# Reading side-chain replacements in a nanobody against a conserved protein

The starting design is a nanobody modelled against helices and loops of a target known simply as "conserved protein".

Target sequence: MKGIYVLVVEVKDYIEESIGSLGKLSFEGGLYLYIGSAQSNLELRVKRHLSKNKKLHWHIDYLLKNEKVRIKKVLFNKLDKSWECKIASLIEGKPMPKFGSSDCGCISHLFKVDEGQIKFLNNLGFKDFEMGE

Starting nanobody: QVQLVESGGGVVQPGRSLRLSCAASGFTVSDYKTGWYRQAPGKQRELVASISSEVDVPNYADSVKGRFTISRDNSKNTMYLQMNSLKPEDTAVYYCAKRERGEIYWKYYWGQGTQVTVSS

The predicted pose of the binder on its target:
């Protein structure tokens, strides 16, 4: 399954974390959105994001490793890869500069947001992605 | 030069309606992400509603969804905010804005603001 996904991430309270090449960043407690794309297997990609025991490759891996950080849910839309940066540009929130955007011109792929941005994504056709058994 | 001029603010009772207008010059409204933001005393400026050229769906803050409607008239290069069912917590200075990319963060061009006061 291919498309654009959004991780709805909760940071339980203030943390500081070393985010690979970005160095040490501070995160306020609250709700964050991470925009990514899956080119072959969304389910495997999501399983990897949910795992706490993995090699740290992407910026998001460093954040998700922290015990105060959890994925609340995953949203998905069958948009082609060109929409990854477009969706990121539409989010209204506080960007974490250069986060997850090393191979594109986006300001960021991680934003601190309120619940209204989840509803906005739903209105764009994003749906809850349910892990199957 | 970019200019944004808000109008239509005022003092209204709870449950009433207001319509704000934003006349834009120096750019074409439909070519940019534009929107309405508000700032209550002692608070940071926050999103109310925004529109972009990439999608047909407006982006609303959770607190105003279902009550407020953003629209634009491209022939007049003007944006509007219809505010229905106003509540005291909607009291703020309302700004229209044009957003573009800055170096590290988004860059905003703001109007002067128009005051909306909701009280009995």
């Amino acid at each position: 399954m291919k498309g654009i996904y959004v991780l709805v991430v909760e940071v339980k309270d203030y943390i500081e974390e070393s985010i690979g090449s970005l160095g040490k960043l501070s995160f306020e407690g609250g709700l964050y959105l991470y925009i990514g794309s899956a080119q072959s297997n969304l389910e495997l990609r999501v399983k990897r994001h949910l795992s706490k025991n993995k090699k740290l490759h992407w910026h998001i891996d460093y954040l998700l490793k922290n015990e105060k950080v959890r994925i609340k849910k995953v949203l998905f839309n069958k948009l082609d890869k060109s929409w990854e940066c477009k969706i990121a540009s539409l989010i209204e929130g506080k960007p974490m500069p250069k986060f997850g955007s090393s191979d594109c011109g986006c300001i960021s792929h991680l934003f601190k947001v309120d619940e209204g941005q989840i509803k906005f994504l739903n209105n764009l056709g994003f749906k809850d992605f349910e892990m199957g058994e | 030069q970019v200019q944004l001029v808000e109008s239509g603010g005022g003092v209204v009772q709870p449950g009433r309606s207001l319509r704000l207008s934003c006349a834009a010059s120096g750019f074409t409204v439909s070519d940019y992400k534009t929107g309405w933001y508000r700032q209550a005393p002692g608070k940071q400026r926050e999103l109310v509603a925004s529109i972009s050229s990439e999608v047909d769906v407006p982006n609303y803050a959770d607190s105003v969804k279902g009550r407020f409607t953003i629209s634009r008239d491209n022939s007049k290069n003007t944006m509007y905010l219809q505010m229905n069912s106003l509540k005291p917590e909607d009291t703020a200075v309302y700004y229209c804005a044009k957003r573009e990319r800055g170096e590290i963060y988004w860059k905003y061009y703001w109007g002067q603001g128009t005051q909306v006061t909701v009280s009995s």

All structures and binding effects described here come from computation, not measurement. Numbering runs sequentially along each chain, without an antibody scheme.

The nanobody's Lys33, Tyr37, Leu47 and Ser50 surround target Glu92. In CDR2, Val55, Val57 and Asn59 cover a helical surface that includes target Trp83, Leu90, Phe120 and Leu124. CDR3 reaches target Ser89, Pro97 and Ile107, while framework Asp62 pairs with target Lys119.

Each variant is built on and compared with the incumbent, the best design so far. Its replacements carry forward only if it ranks better.

## p.Asn59Asp

Asn59 hydrogen-bonds to the target's Leu90 backbone and Gln117, and rests against its Phe120. With aspartate, predicted binding is much weaker, and no reliable pose emerges. Aspartate has a similar shape but trades a hydrogen-bond donor for a negative charge, probably a poor match for a backbone carbonyl.

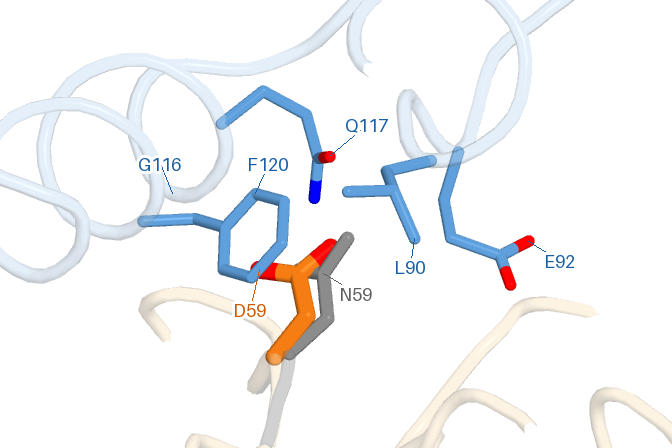
The p.Asn59Asp replacement is overlaid on the incumbent's pose, with the old side chain gray, the new one orange, and target residues including Leu90, Gln117 and Phe120 blue. In every panel, a dashed line is a polar contact in that particular model; the description keeps to bonds found in a majority of the models.

## p.Gly102Leu and p.Tyr105Asp

In CDR3, Gly102 grazes target Ile107 and Tyr105 lies against target Pro97. The variant ranks worse. Both new residues only brush Ile107. Losing an aromatic ring against proline is a plausible cause, although the loop may also miss glycine's flexibility.

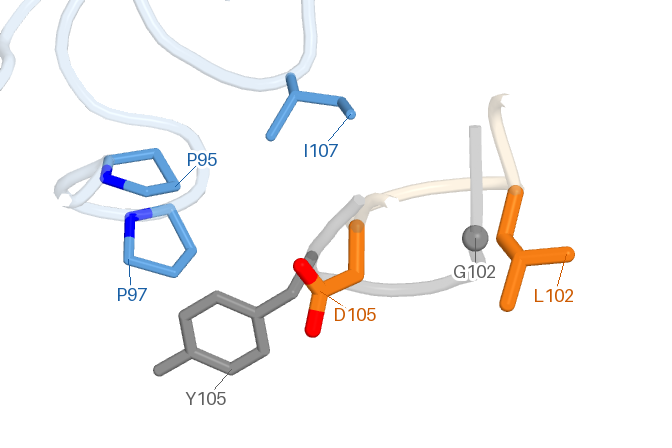
The p.Tyr105Asp and p.Gly102Leu replacements appear with target Pro95, Pro97 and Ile107.

## p.Ser52Gly, p.Tyr105Leu and p.Tyr108His

Ser52 and Tyr108 make marginal contact with target Leu90 and Glu92, respectively, while Tyr105 covers target Pro97. The predicted loss is large, and the nanobody's placement becomes uncertain. A looser CDR2 and the missing tyrosine rings could each contribute.

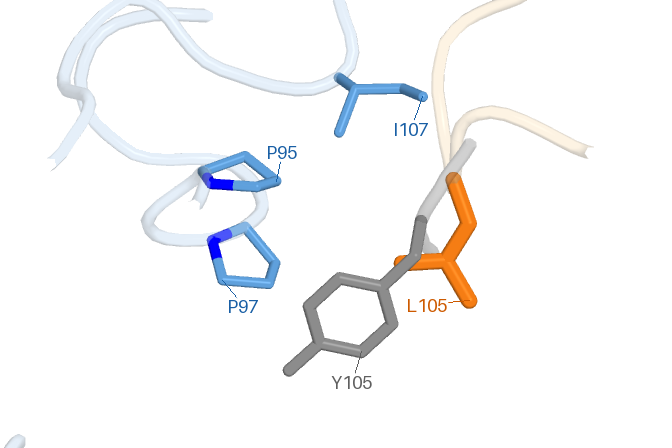
The p.Tyr105Leu replacement is superimposed on the incumbent's pose near target Pro95, Pro97 and Ile107.

## p.Arg99His

Arg99 in CDR3 hydrogen-bonds to the backbone of target Ser89. This single replacement ranks far worse and yields no dependable model of the complex. Histidine is shorter and mostly neutral, so it probably cannot reach that backbone or complement nearby target Glu92 as arginine does.

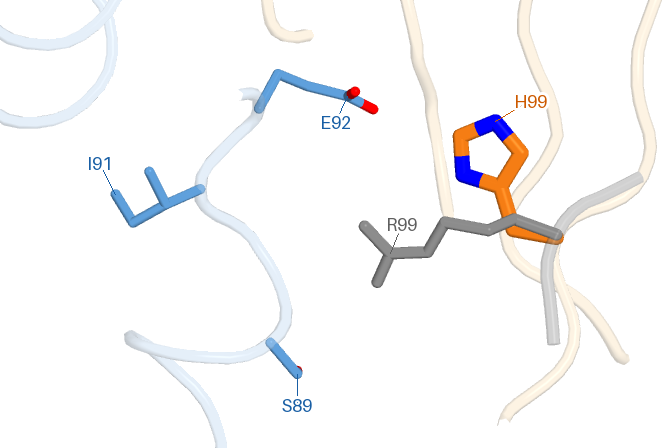
The p.Arg99His replacement is laid over the incumbent's pose beside target Ser89, Ile91 and Glu92.

## p.Arg101Ala

Arg101, also in CDR3, bonds to the backbone of target Gly105 and leans on target Ile107. Predicted binding is stronger with alanine, and this variant becomes the incumbent.

Ala101 has no persistent target contact, and Lys33 loses its bond to target Ser89. However, Arg99 gains a bond to the target's Ile91 backbone and a salt bridge with its Glu92, while Trp106 gains a bond to its Gly93 backbone. Removing a long side chain may let the rest of CDR3 settle more favorably.

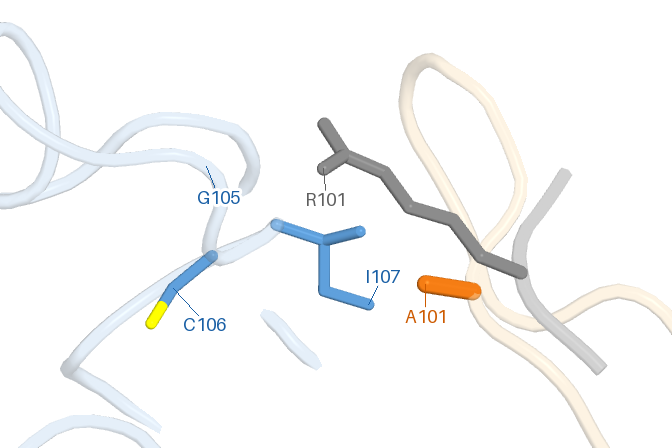
The p.Arg101Ala replacement is shown with target Gly105, Cys106 and Ile107.

## p.Asp31Ser, p.Lys33His and p.Trp106Tyr

In CDR1, Asp31 has no lasting contact, while Lys33 bonds to the target's Leu90 backbone and forms a salt bridge with its Glu92. Trp106 spans target Ser89, Pro95, Ile107 and Phe111, besides bonding to Gly93. Together the replacements bring a predicted gain, and all three carry forward.

Ser31 stays out of contact, and His33 hydrogen-bonds to target Glu92. Tyr106 retains only target Ile107, which Ala101 now also meets, and Asp62 loses its packing against target Lys119. These sparser contacts do not explain the gain, and no single replacement can take the credit.

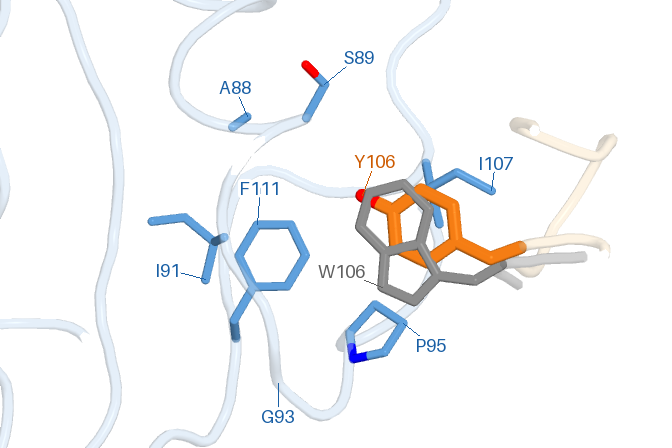
The p.Trp106Tyr replacement sits among target residues including Ser89, Gly93, Pro95, Ile107 and Phe111.

## p.Val57Ile, p.Ala101Arg and p.Tyr105Glu

Val57 nestles against target Phe120, Asn123 and Leu124. Ala101 touches target Ile107, and Tyr105 target Pro97. The combination ranks worse.

Ile57 loses target Phe120, and Glu105 loses target Pro97. Arg101 recovers its bond to target Gly105, but Arg99 gives up its bond to target Ile91. That echoes the earlier exchange and suggests that the two arginines favor different loop arrangements, though any of the replacements may be costly.

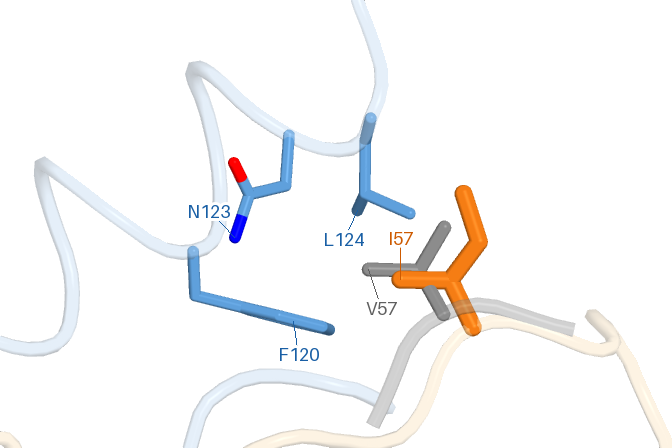
The p.Val57Ile replacement is drawn with target Phe120, Asn123 and Leu124.

## p.Val55Tyr and p.Ile104Leu

Val55 sits among target Trp83, Leu90 and Leu124, and Ile104 meets target Pro97. Predicted binding is weaker. Tyr55 exchanges target Leu124 for Lys86, and Leu104 adds target Lys98. Other contacts appear, but Val57 loses target Asn123 and Ala101 loses target Ile107. The bulky tyrosine may shift CDR2 on the hydrophobic patch.

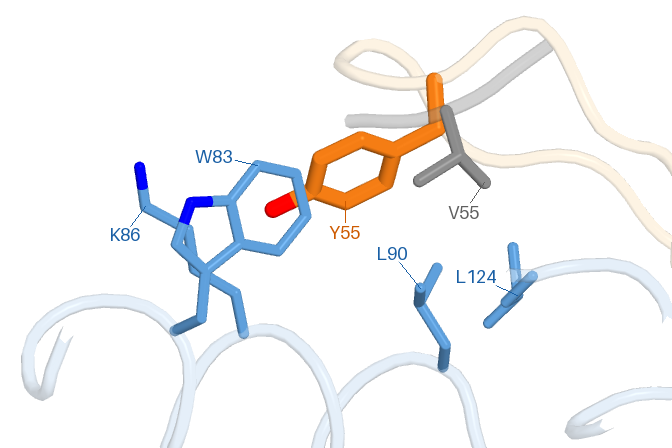
The p.Val55Tyr replacement appears beside target Trp83, Lys86, Leu90 and Leu124.

## p.Val57Arg, p.Asn59Thr and p.Ala101Val

Val57 and Asn59 share target Phe120, with Asn59 also bonding to target Leu90 and Gln117. Ala101 contacts target Ile107. A large predicted loss follows, with no well-defined pose. Arginine brings charge to a mostly nonpolar surface, and threonine may be too short to preserve asparagine's bonds.

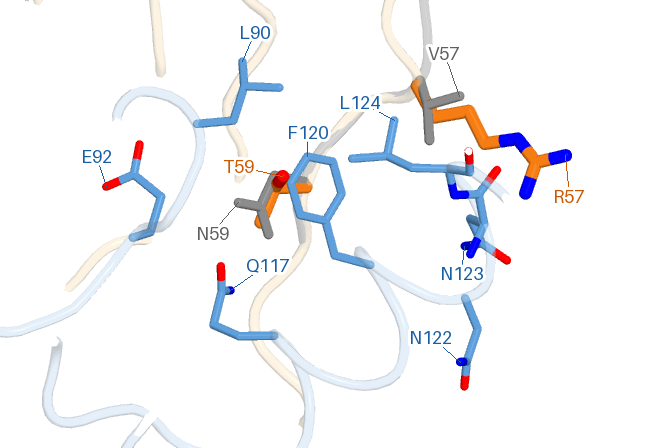
The p.Val57Arg and p.Asn59Thr replacements are overlaid on the incumbent's pose near target Leu90, Gln117, Phe120 and Leu124.

## p.Val57Ala and p.Glu103Asp

Val57 fits against target Phe120, Asn123 and Leu124, whereas Glu103 only skims target Lys98. This pair ranks far worse. Ala57 scarcely reaches target Phe120 and Leu124, and Asp103 remains peripheral. Lost hydrophobic packing at position 57 is the likelier cause.

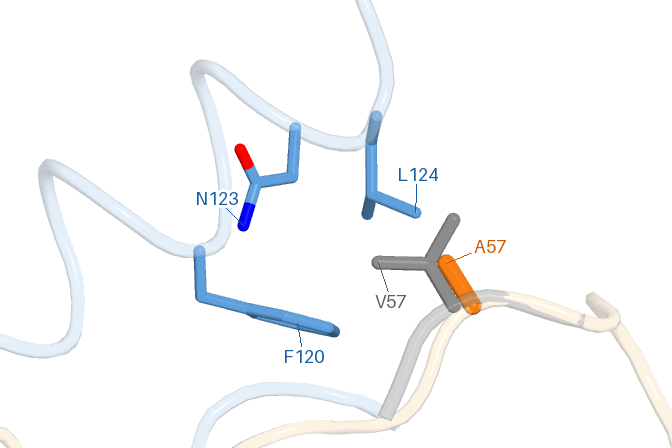
The p.Val57Ala replacement faces target Phe120, Asn123 and Leu124.

## p.Val57Pro, p.Tyr106His and p.Tyr108Arg

Val57 lies on the target helix bearing Phe120, Tyr106 touches target Ile107, and Tyr108 grazes target Glu92. Predicted binding is far weaker, and the complex cannot be modelled reliably. Proline removes a backbone hydrogen-bond donor and may distort CDR2, but the CDR3 changes could matter too.

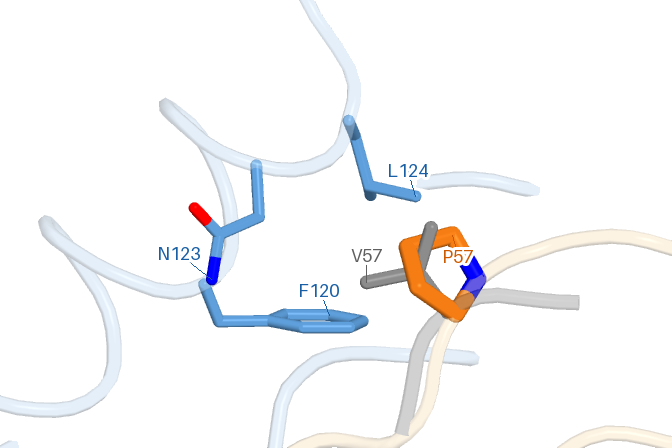
The p.Val57Pro replacement is placed on the incumbent's pose with target Phe120, Asn123 and Leu124.

## p.Ser50His, p.Val57Leu and p.Ala101Tyr

Ser50 hydrogen-bonds to target Glu92, Val57 meets the target's Phe120 patch, and Ala101 rests on target Ile107. The variant ranks much worse, without a trustworthy pose. Every new side chain is larger, so crowding is a reasonable guess, particularly around Glu92.

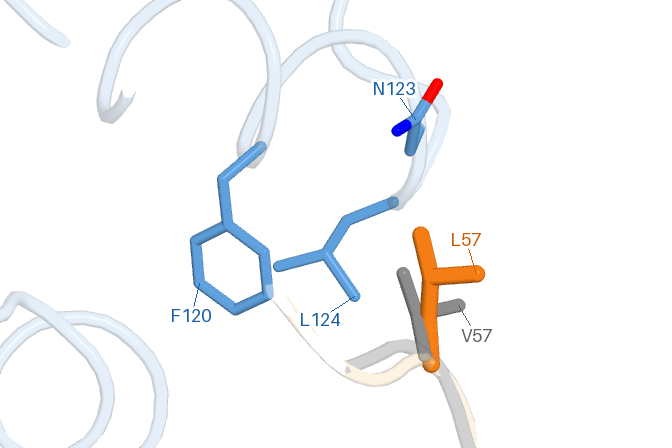
The p.Val57Leu replacement is superimposed on the incumbent's pose beside target Phe120, Asn123 and Leu124.

## p.Pro58Val, p.Asn59Lys and p.Ile104Val

Pro58 lightly touches target Phe120, Asn59 links target Leu90 and Gln117, and Ile104 contacts target Pro97. The result is a large predicted loss with no settled placement. Lysine probably cannot reproduce the amide's compact bonding geometry, a limitation that would also fit aspartate and threonine here.

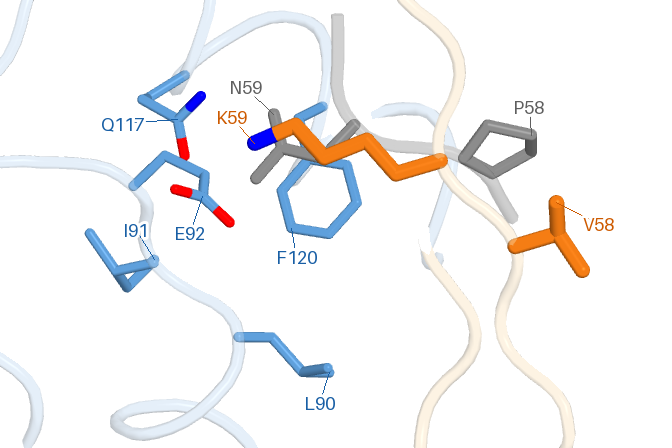
The p.Asn59Lys and p.Pro58Val replacements are shown near target Leu90, Glu92, Gln117 and Phe120.

## p.Pro58Leu

Pro58 makes only glancing contact with target Phe120. Leucine makes predicted binding much weaker. Its own contact is equally faint, but its neighbors rearrange: Val55 loses target Leu90 and Leu124, while Val57 trades target Asn123 for Leu90. Proline's rigid ring likely holds CDR2 in shape, so a residue can matter while contributing little direct contact.

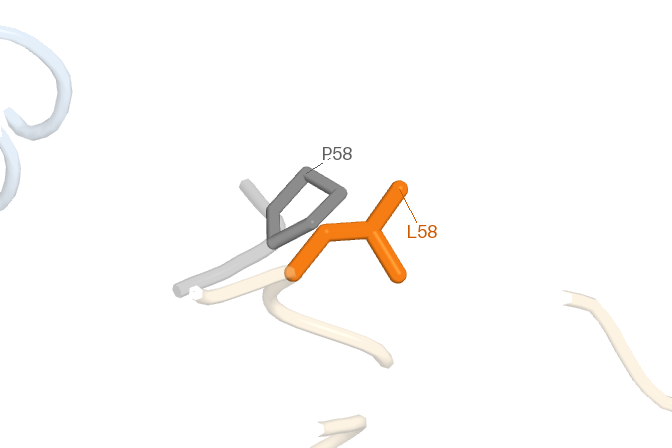
The p.Pro58Leu replacement is shown with no target residue close enough to draw.

## p.His33Lys and p.Ser50Asn

His33 and Ser50 both hydrogen-bond to target Glu92. The variant ranks far worse, and its pose is uncertain. Earlier incumbents accommodate Lys33, so suspicion falls on Asn50, which may not fit where a small hydroxyl does. Its effect is not isolated, however.

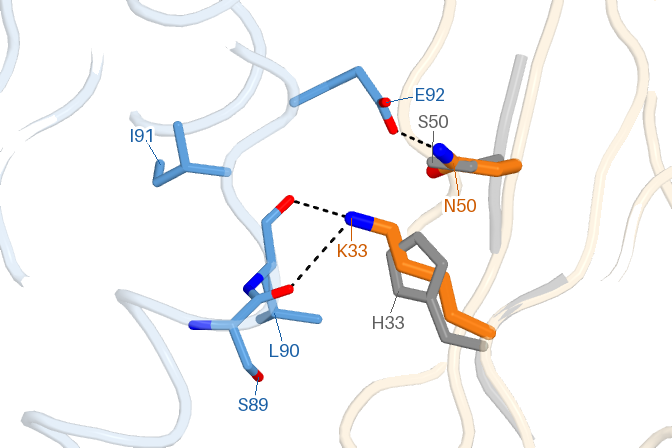
The p.His33Lys and p.Ser50Asn replacements appear with target Ser89, Leu90, Ile91 and Glu92.

## p.His33Tyr, p.Arg99Ser and p.Tyr105Leu

His33 and Arg99 engage target Glu92, Arg99 also bonds to the target's Ser89 and Ile91 backbone, and Tyr105 covers target Pro97. Predicted binding is much weaker, with no convincing pose. Serine lacks arginine's reach and charge, consistent with the histidine result at position 99, though the other replacements may add to the loss.

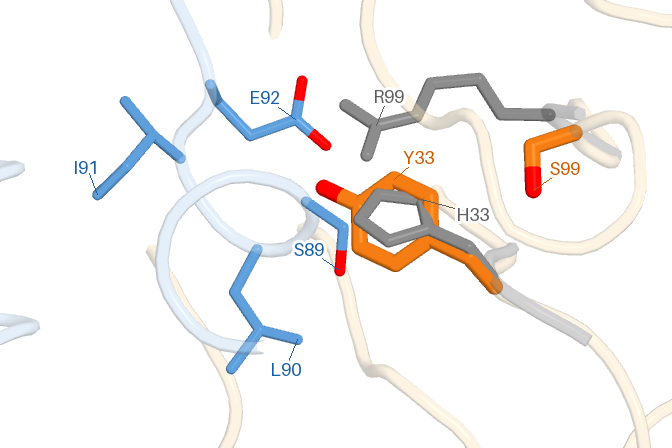
The p.Arg99Ser and p.His33Tyr replacements are laid over the incumbent's pose along target Ser89 to Glu92.

## p.Ile104Met and p.Tyr106Trp

Ile104 rests on target Pro97, and Tyr106 on target Ile107. The pair ranks better and becomes the incumbent.

Met104 keeps the Pro97 contact. Trp106 again spreads across target Ser89, Pro95, Ile107 and Phe111 and bonds to the target's Gly93 backbone. His33 gains target Leu90, while Ala101 leaves target Ile107. The broad indole ring and its NH donor offer a likely explanation, but methionine's share cannot be separated.

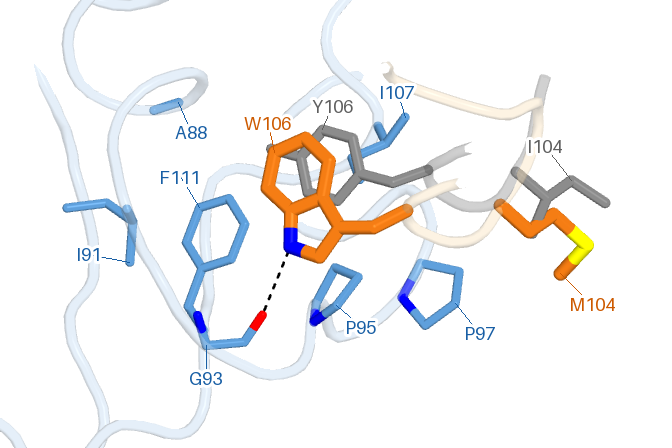
The p.Tyr106Trp and p.Ile104Met replacements are drawn with target residues including Gly93, Pro95, Pro97, Ile107 and Phe111.

## p.Glu54Ile, p.Val57Trp and p.Gly102Trp

Glu54 lies against target Lys86, Val57 occupies the target's Phe120 patch, and Gly102 brushes target Ile107. The predicted loss is large. Ile54 reaches target Trp83 and Leu90, but Trp57 loses target Leu124 and Trp102 finds no stable partner. His33 and Tyr105 also lose target Leu90 and Pro97, respectively, suggesting that added bulk disturbs the wider fit.

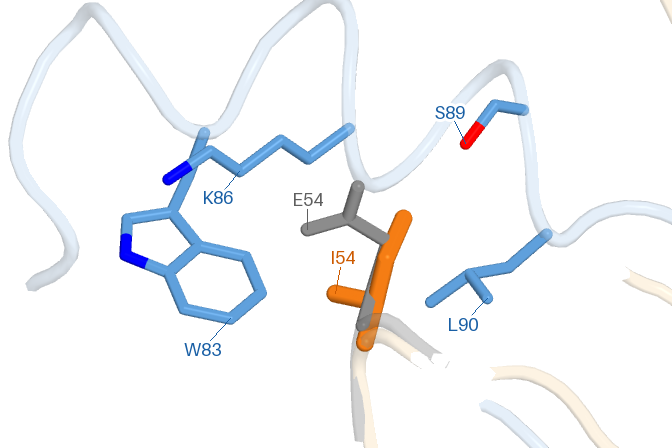
The p.Glu54Ile replacement is shown beside target Trp83, Lys86, Ser89 and Leu90.

## The resulting design

The best design is the incumbent formed by p.Ile104Met and p.Tyr106Trp. It ranks far better than the start and has a confidently predicted interface. With Trp106 restored, its net replacements are p.Asp31Ser, p.Lys33His, p.Arg101Ala and p.Ile104Met.

Final nanobody: QVQLVESGGGVVQPGRSLRLSCAASGFTVSSYHTGWYRQAPGKQRELVASISSEVDVPNYADSVKGRFTISRDNSKNTMYLQMNSLKPEDTAVYYCAKREAGEMYWKYYWGQGTQVTVSS

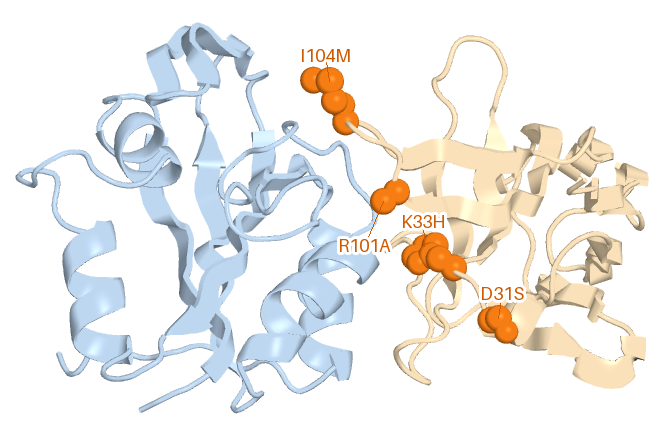
The final complex shows the target in pale blue and the nanobody in pale orange, with side chains that differ from the start as orange spheres.

## What this target wants from a binder

The predictions favor hydrogen-bond donors around target Glu92: His33, Tyr37 and a small Ser50, joined by a long, positive Arg99 that also reaches the target backbone. They favor a neutral amide at position 59, linking target Leu90 and Gln117. Single replacements give the clearest support for keeping Arg99 and Asn59.

On the target's helices, the favored arrangement is compact valines at 55 and 57, with Pro58 probably bracing them. Every variant altering Val57 ranks worse, although each also carries other changes.

In CDR3, the models favor alanine over arginine at 101, and the best design places Met104 and Tyr105 against target Pro97. Tryptophan at 106 makes broader contact than tyrosine, though both occur in variants with a predicted gain.

The predictions argue against charge at 57, 59 or 105, extra bulk at 50, 55 or 57, shortening Val57 or Arg99, and replacing Pro58 merely because it makes so little contact.